# Fitting a helical minibinder to a loop-rich surface

The target is a bacterial protein, the putative kinase inhibitor of the DLP12 prophage. The site is built almost entirely from loops, where aromatic rings and prolines lie among polar side chains and backbone groups. A binder must cover greasy surface here without burying polar atoms that have no partner.

Target sequence: MRSFVRGMLLLAALALPEAGFAAEFSLTSPTIKDHSTIGNDHVFNGFGCAGQNVSPQLLWEHAPKDTKSFALTMYDPDAPTGSGWWHWVIFNIAPTVTSLPAGAGKSDSSSAPQGSIQSMTDFGQPGYGGPCPPSGDKPHRYIFTLYALKVDQLPLKPEASGAMVGYYLKQNALAKTSFTGMYGR

Starting binder, 68 residues: DEEEEEELRKARREMRRMIRRFQKKYGIEDDEFLDEFDDFFDKNPHDVDDAMVAFREIMVRMNRAVEQ

Folding the sequences together gives this model.
Amino acid sequence: MRSFVRGMLLLAALALPEAGFAAEFSLTSPTIKDHSTIGNDHVFNGFGCAGQNVSPQLLWEHAPKDTKSFALTMYDPDAPTGSGWWHWVIFNIAPTVTSLPAGAGKSDSSSAPQGSIQSMTDFGQPGYGGPCPPSGDKPHRYIFTLYALKVDQLPLKPEASGAMVGYYLKQNALAKTSFTGMYGR
Amino acid sequence: DEEEEEELRKARREMRRMIRRFQKKYGIEDDEFLDEFDDFFDKNPHDVDDAMVAFREIMVRMNRAVEQ
């Protein structure tokens, strides 16, 4: 029994390689912590909201080795539309890109990664549109999702809806990672 | 009060501009969605939050119509 226990402890140590501590595919923002309140810089400017409408800085690490492109979405499932609200959709981000600067979501794409495509949001135009939920609602969830894709380009035009892009993302994803910002007023 | 009414008028103008911009960009020649939006305000003047709910619904429906 003593030799068996020693053998098991030694085997357990050898059976727990450092690969078990390999970092996960992760998406973060220095200005939006997971499940924290989205600050005024990122809030919509209009419809009774007085935010700056600046897309947040985003950073990601540890994408799957065979990633051919990235896509990012921002989606509010709590919007009272019966089908949520797509706030930001961008795809064909080169696999060498590991971050988006603050303001990357400008509607003219002037700060977006070269070769990327910003597609239609539920605001009826491409580009980042920040939170502006109805006053008095429970805070809405604003889900930022990064997809690592097995293809270098999606066969989609900038007019594609968030739902249509989302369909293609699910078909082509190697992995995805997300965080959620909260906003209410 | 007057502050709330001014905010609603500003929001209505912003929403109308976005609807018209969308229609022009995608060649929507009839004003069905814009008329629905205006009718909402003419019959039921509500606060900005009610207007925002109506606007979001109209935009989702317009996006679906263009995608089809």

All structures and binding changes here are computed predictions, not experimental observations. The starting binder has no reliably modelled position on the target.

## Variant 1

Arginine 21 goes to tyrosine in helix 1, with glutamate 57 to methionine and methionine 59 to threonine in helix 3. None has known contacts. This variant's predicted engagement with the target fades. Its placement stays uncertain, so no contact explains the drop, and the start is kept.

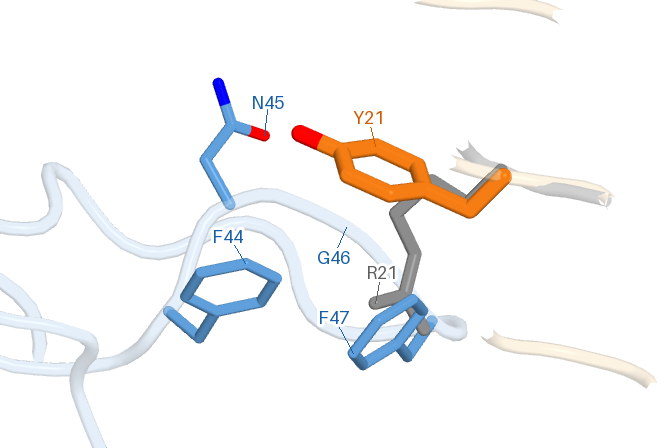
Arginine 21 to tyrosine near target Phe44 and Phe47, with the old binder overlaid on the new pose (old side chain gray, new orange, target blue). In every panel, a dashed line is a polar contact in that particular model; some don't hold up in repeat predictions, and the text doesn't count them.

## Variant 2

Glutamates 7 and 14 go to alanine in helix 1, and aspartate 49 to isoleucine in helix 3, again without known partners. The mutations seem to diminish predicted affinity and are dropped. Removing three acids yields no dependable pose to interpret.

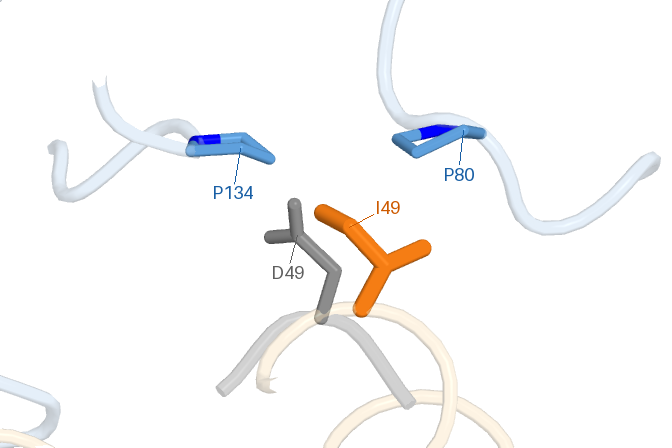
Aspartate 49 to isoleucine near target Pro80 and Pro134, with the old binder overlaid on the new pose.

## Variant 3

Lysine 25 goes to arginine in helix 1 and glutamate 57 to phenylalanine, both without assignable contacts. In this binder, the pair reduces computed binding and is discarded. Placement and cause remain unresolved.

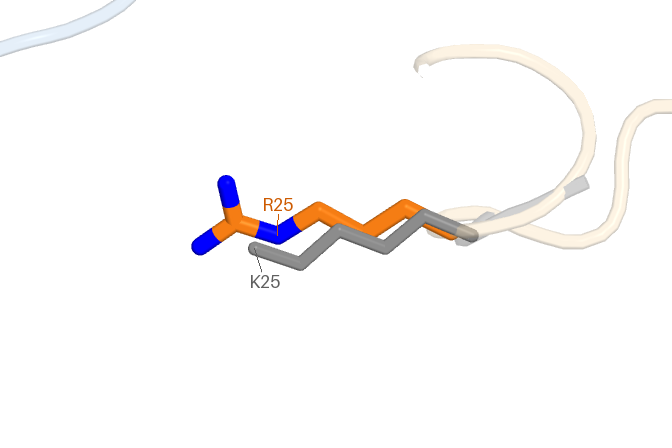
Lysine 25 to arginine, with the old binder overlaid on the new pose and no target residue close enough to draw.

## Variant 4

Phenylalanine 22 goes to leucine in helix 1, with valine 53 to phenylalanine and arginine 56 to tryptophan in helix 3. Their original contacts are unknown. Modelled engagement likely weakens, so the start stands. Two added rings on helix 3 bring no settled interface.

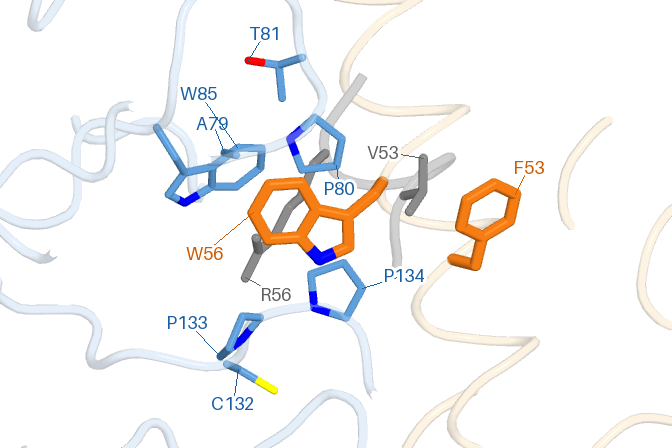
Arginine 56 to tryptophan and valine 53 to phenylalanine near target Pro80, Trp85 and Pro134.

## Variant 5

Proline 45, in a binder loop, goes to glycine, and arginine 56 to glutamine. Neither has defined partners. The pair seems to enhance predicted affinity and becomes the best design so far.

A credible pose appears. Gln56 hydrogen-bonds to target Thr81, Asp122 and the Gly84 backbone, and rests against Trp85. A compact, neutral amide may suit this partly polar spot. Gly45 makes no lasting contact but could relax its loop, so the credit cannot be divided.

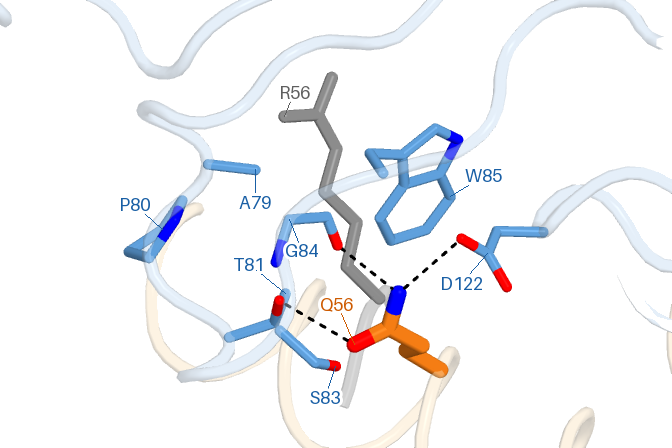
Arginine 56 to glutamine among target Thr81, Gly84, Trp85 and Asp122.

## Variant 6

Glutamate 14 goes to aspartate and phenylalanine 55, in helix 3, to valine. Glu14 touches target Gly46 and Phe47 and hydrogen-bonds to the latter's backbone, while Phe55 meets Phe47, Trp85 and Phe123. In this binder, the mutations sharply reduce predicted binding and are dropped. The pose becomes uncertain, plausibly because the shorter side chains cannot reach the backbone or fill the aromatic cluster.

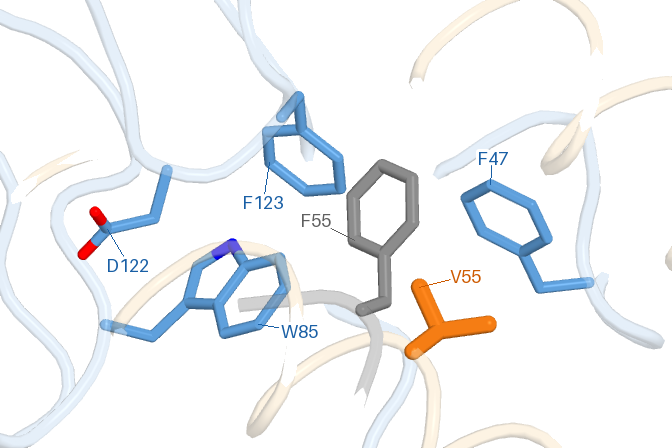
Phenylalanine 55 to valine beside target Phe47, Trp85 and Phe123.

## Variant 7

Methionine 52, in helix 3, goes to isoleucine, and glutamine 56 back to arginine. Met52 lies against target Trp85 and Pro134, and Gln56 holds the hydrogen bonds described above. Predicted engagement fades, and variant 5 remains the best design so far. No reliable pose survives. Arginine may be too long for the glutamine's niche, though either mutation could be responsible.

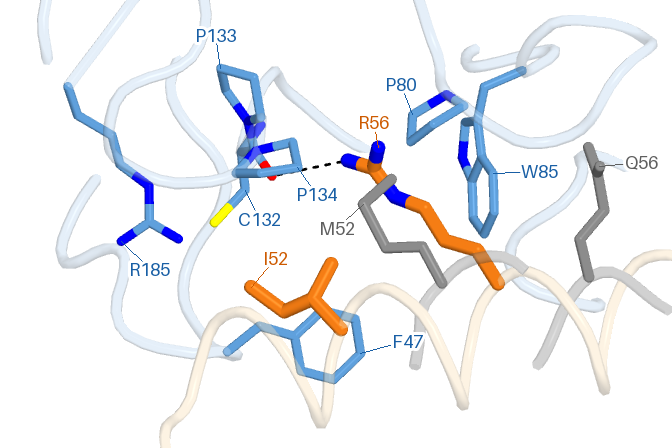
Glutamine 56 to arginine and methionine 52 to isoleucine near target Pro80, Trp85 and Pro134.

## Variant 8

Methionine 18, in helix 1, goes to tyrosine, and methionine 52 to isoleucine. Met18 touches target Phe47 and Phe123, and Met52 touches Trp85 and Pro134. The pair seems to raise computed affinity and is carried forward.

Tyr18 keeps both partners, perhaps gaining from ring-to-ring packing, while Ile52 keeps only Pro134. The binder shifts, and its Asp49 leaves target Pro80 and the like-charged Asp137 to hydrogen-bond with Ser135. Isoleucine is tolerable here, which points toward Arg56 as the trouble in variant 7.

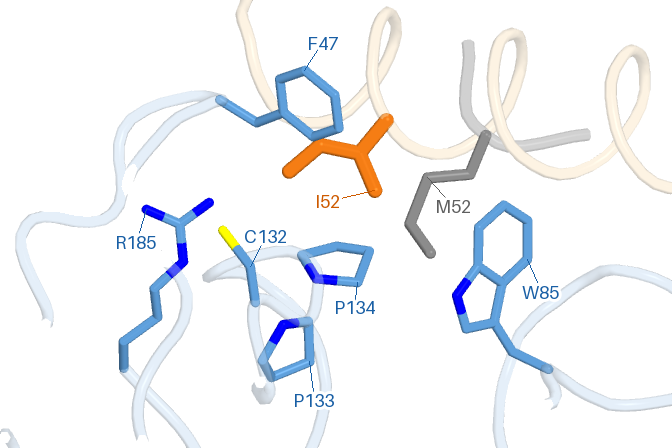
Methionine 52 to isoleucine near target Trp85 and Pro134.

## Variant 9

Aspartate 49 goes to glutamate. Asp49 sits against target Pro134 and hydrogen-bonds to the Ser135 side chain and the backbones of Ser135 and Gly136. In this binder, the mutation greatly reduces predicted binding and is rejected. The pose is no longer dependable. Since the charge is unchanged, the extra methylene probably pushes the carboxylate out of register with the loop.

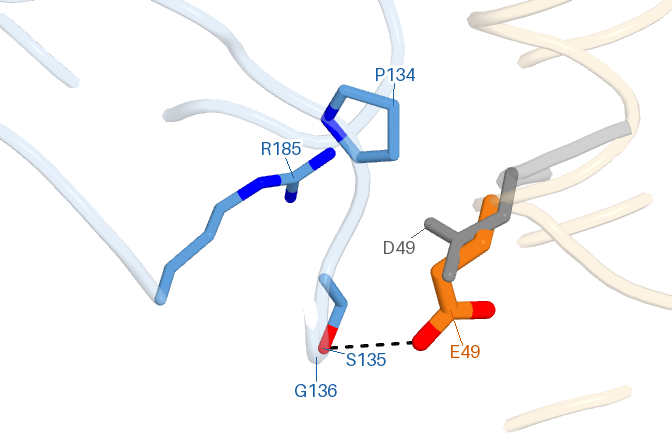
Aspartate 49 to glutamate beside target Pro134, Ser135 and Gly136.

## Variant 10

Isoleucine 52 goes to valine and asparagine 63, in helix 3, to aspartate. Ile52 contacts target Pro134, and Asn63 hydrogen-bonds to Asp122. Modelled engagement falls steeply, so variant 8 stays. Placement is again unclear. Asp63 would set one acid against another and valine would offer the proline less surface, and either could matter.

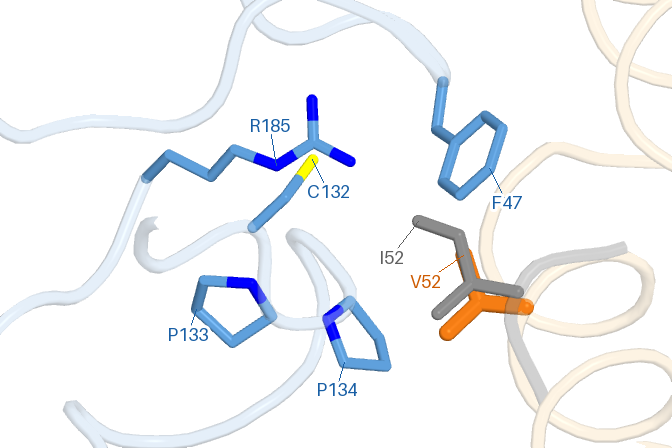
Isoleucine 52 to valine near target Pro133 and Pro134, with the variant overlaid on the earlier pose.

## Variant 11

Phenylalanine 22 goes to tyrosine and aspartate 49 to glutamate. Phe22 rests on target Gly124, and Asp49 grips the Ser135 loop. The pair seems to diminish predicted affinity severely and is dropped. No trustworthy pose remains. Glu49 alone does similar damage, so little can be inferred about Tyr22.

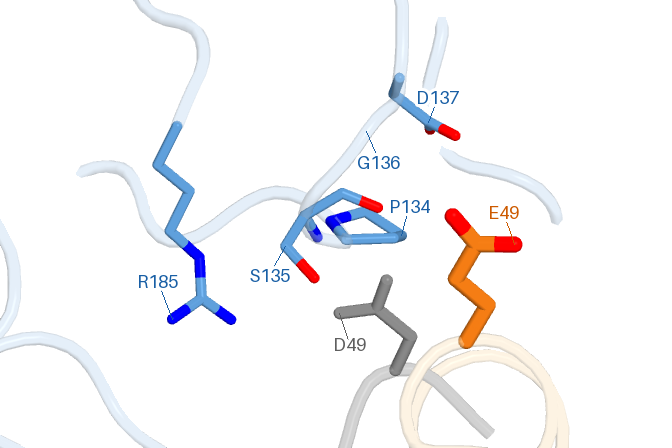
Aspartate 49 to glutamate near target Ser135, Gly136, Asp137 and Arg185.

## Variant 12

Asparagine 63, which hydrogen-bonds to target Asp122, goes to histidine. In this binder, the mutation strongly boosts predicted binding, giving the best design so far.

His63 lies against target Met120 and Asp122 and hydrogen-bonds to the Thr121 backbone. Binder Lys25 also gains contact with Met120 and a salt bridge to Glu159. The imidazole likely helps by combining a flat packing face with hydrogen bonding, without adding negative charge.

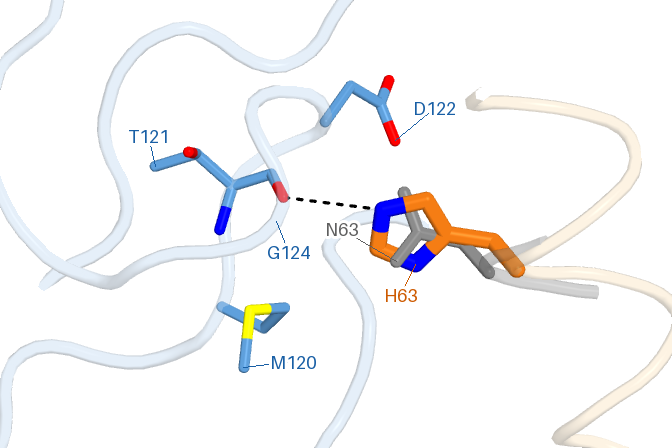
Asparagine 63 to histidine beside target Met120, Thr121 and Asp122.

## Variant 13

Tyrosine 18 goes to histidine and glutamate 67, in helix 3, to tyrosine. Tyr18 contacts target Phe47 and Phe123, and Glu67 hydrogen-bonds to Ser161. Predicted engagement fades markedly, and variant 12 is retained.

His18 keeps both partners and adds a hydrogen bond to the Phe123 backbone, while Tyr67 trades Ser161 for Met164. Binder Asp49 loses its bond to target Gly136 but pairs with Arg185. With several contacts gained, the size of the drop is hard to explain. A polar imidazole may suit the phenylalanines poorly, or the Ser161 bond may be missed.

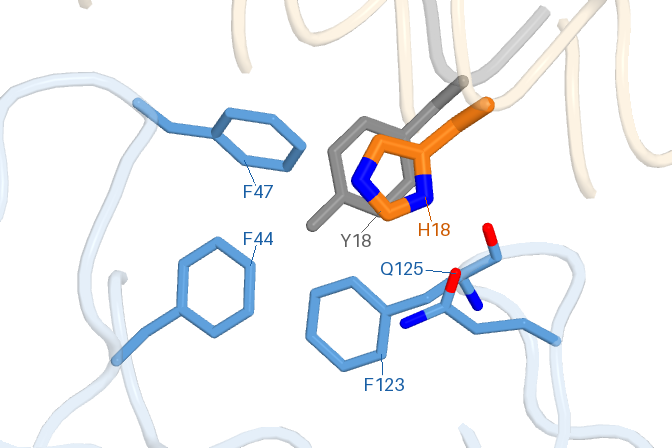
Tyrosine 18 to histidine near target Phe47, Phe123 and Gln125.

## Variant 14

Lysine 25 goes to glycine, glutamine 56 to arginine and histidine 63 to arginine. Lys25 meets target Met120 and Glu159, Gln56 now touches only Trp85, and His63 spans Met120 to Asp122. The trio seems to cut computed affinity drastically and is discarded. The pose turns ambiguous. Glycine forfeits a salt bridge and may loosen helix 1, and either arginine could crowd the interface.

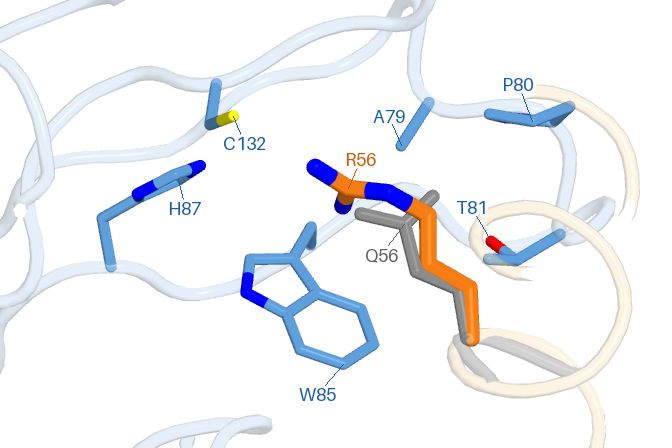
Glutamine 56 to arginine near target Thr81 and Trp85, with the variant overlaid on the earlier pose.

## Variant 15

Tyrosine 26 goes to methionine in helix 1, with glutamate 57 to glutamine and valine 60 to isoleucine in helix 3. Tyr26 touches target Met120 and Glu159, hydrogen-bonding to the latter's backbone. Glu57 has no regular partner, and Val60 touches Thr81. In this binder, the mutations boost predicted binding and are kept.

Met26 retains only Glu159, Gln57 hydrogen-bonds to the Pro80 backbone, and Ile60 extends to Trp85 and Asp122. Binder Asp49 pairs with target Arg185, while Lys25 loses Glu159 and His63 loses Met120. Fuller packing and the amide's hydrogen bond may outweigh the losses, but no mutation is isolated.

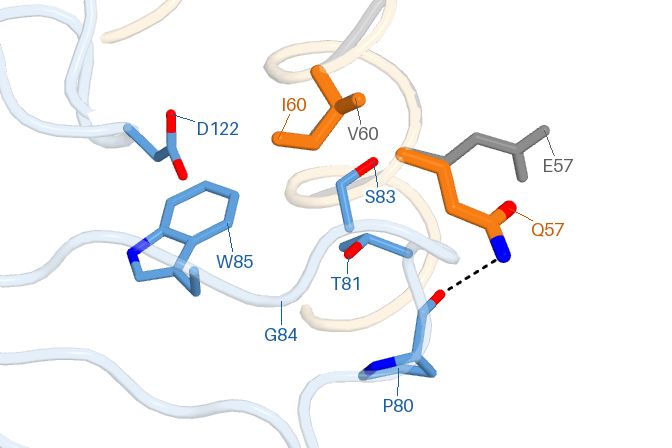
Valine 60 to isoleucine and glutamate 57 to glutamine near target Pro80, Thr81, Trp85 and Asp122.

## What this target wants from a binder

Variant 15 is the best design overall, with a confidently modelled interface and far stronger predicted binding than the start. It combines the mutations of variants 5, 8, 12 and 15.

Final binder: DEEEEEELRKARREMRRYIRRFQKKMGIEDDEFLDEFDDFFDKNGHDVDDAIVAFQQIMIRMHRAVEQ

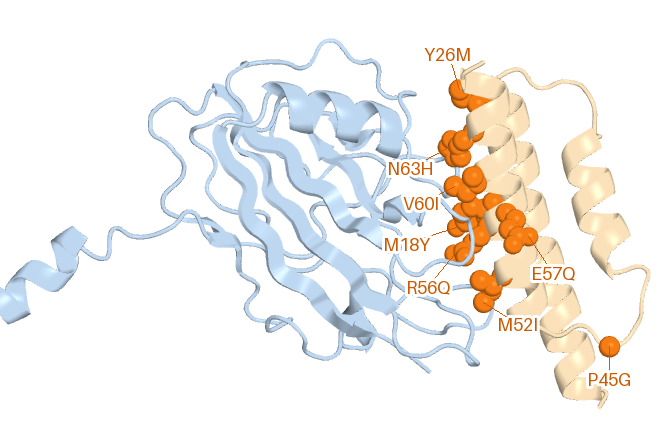
The final complex, with the target pale blue, the binder pale orange and side chains that differ from the start as orange spheres.

The predictions favor a hydrophobic core, with binder Met15, Tyr18, Phe55, Met59 and Ile60 covering target Phe47, Trp85 and Phe123, and Ile52 against Pro134. Around it they favor polar groups of the right reach. The clearest cases, each tested alone, are aspartate at binder position 49 for the Ser135 loop and histidine at 63 beside target Asp122. Neutral glutamines at 56 and 57, and glutamates at 14 and 67 for the target's Phe47 backbone and Ser161, have less direct support.

The predictions argue most clearly against glutamate at 49. On evidence from combined mutations only, they also disfavor arginine or tryptophan at 56, aspartate or arginine at 63, histidine at 18, and shorter side chains at 14, 52 and 55.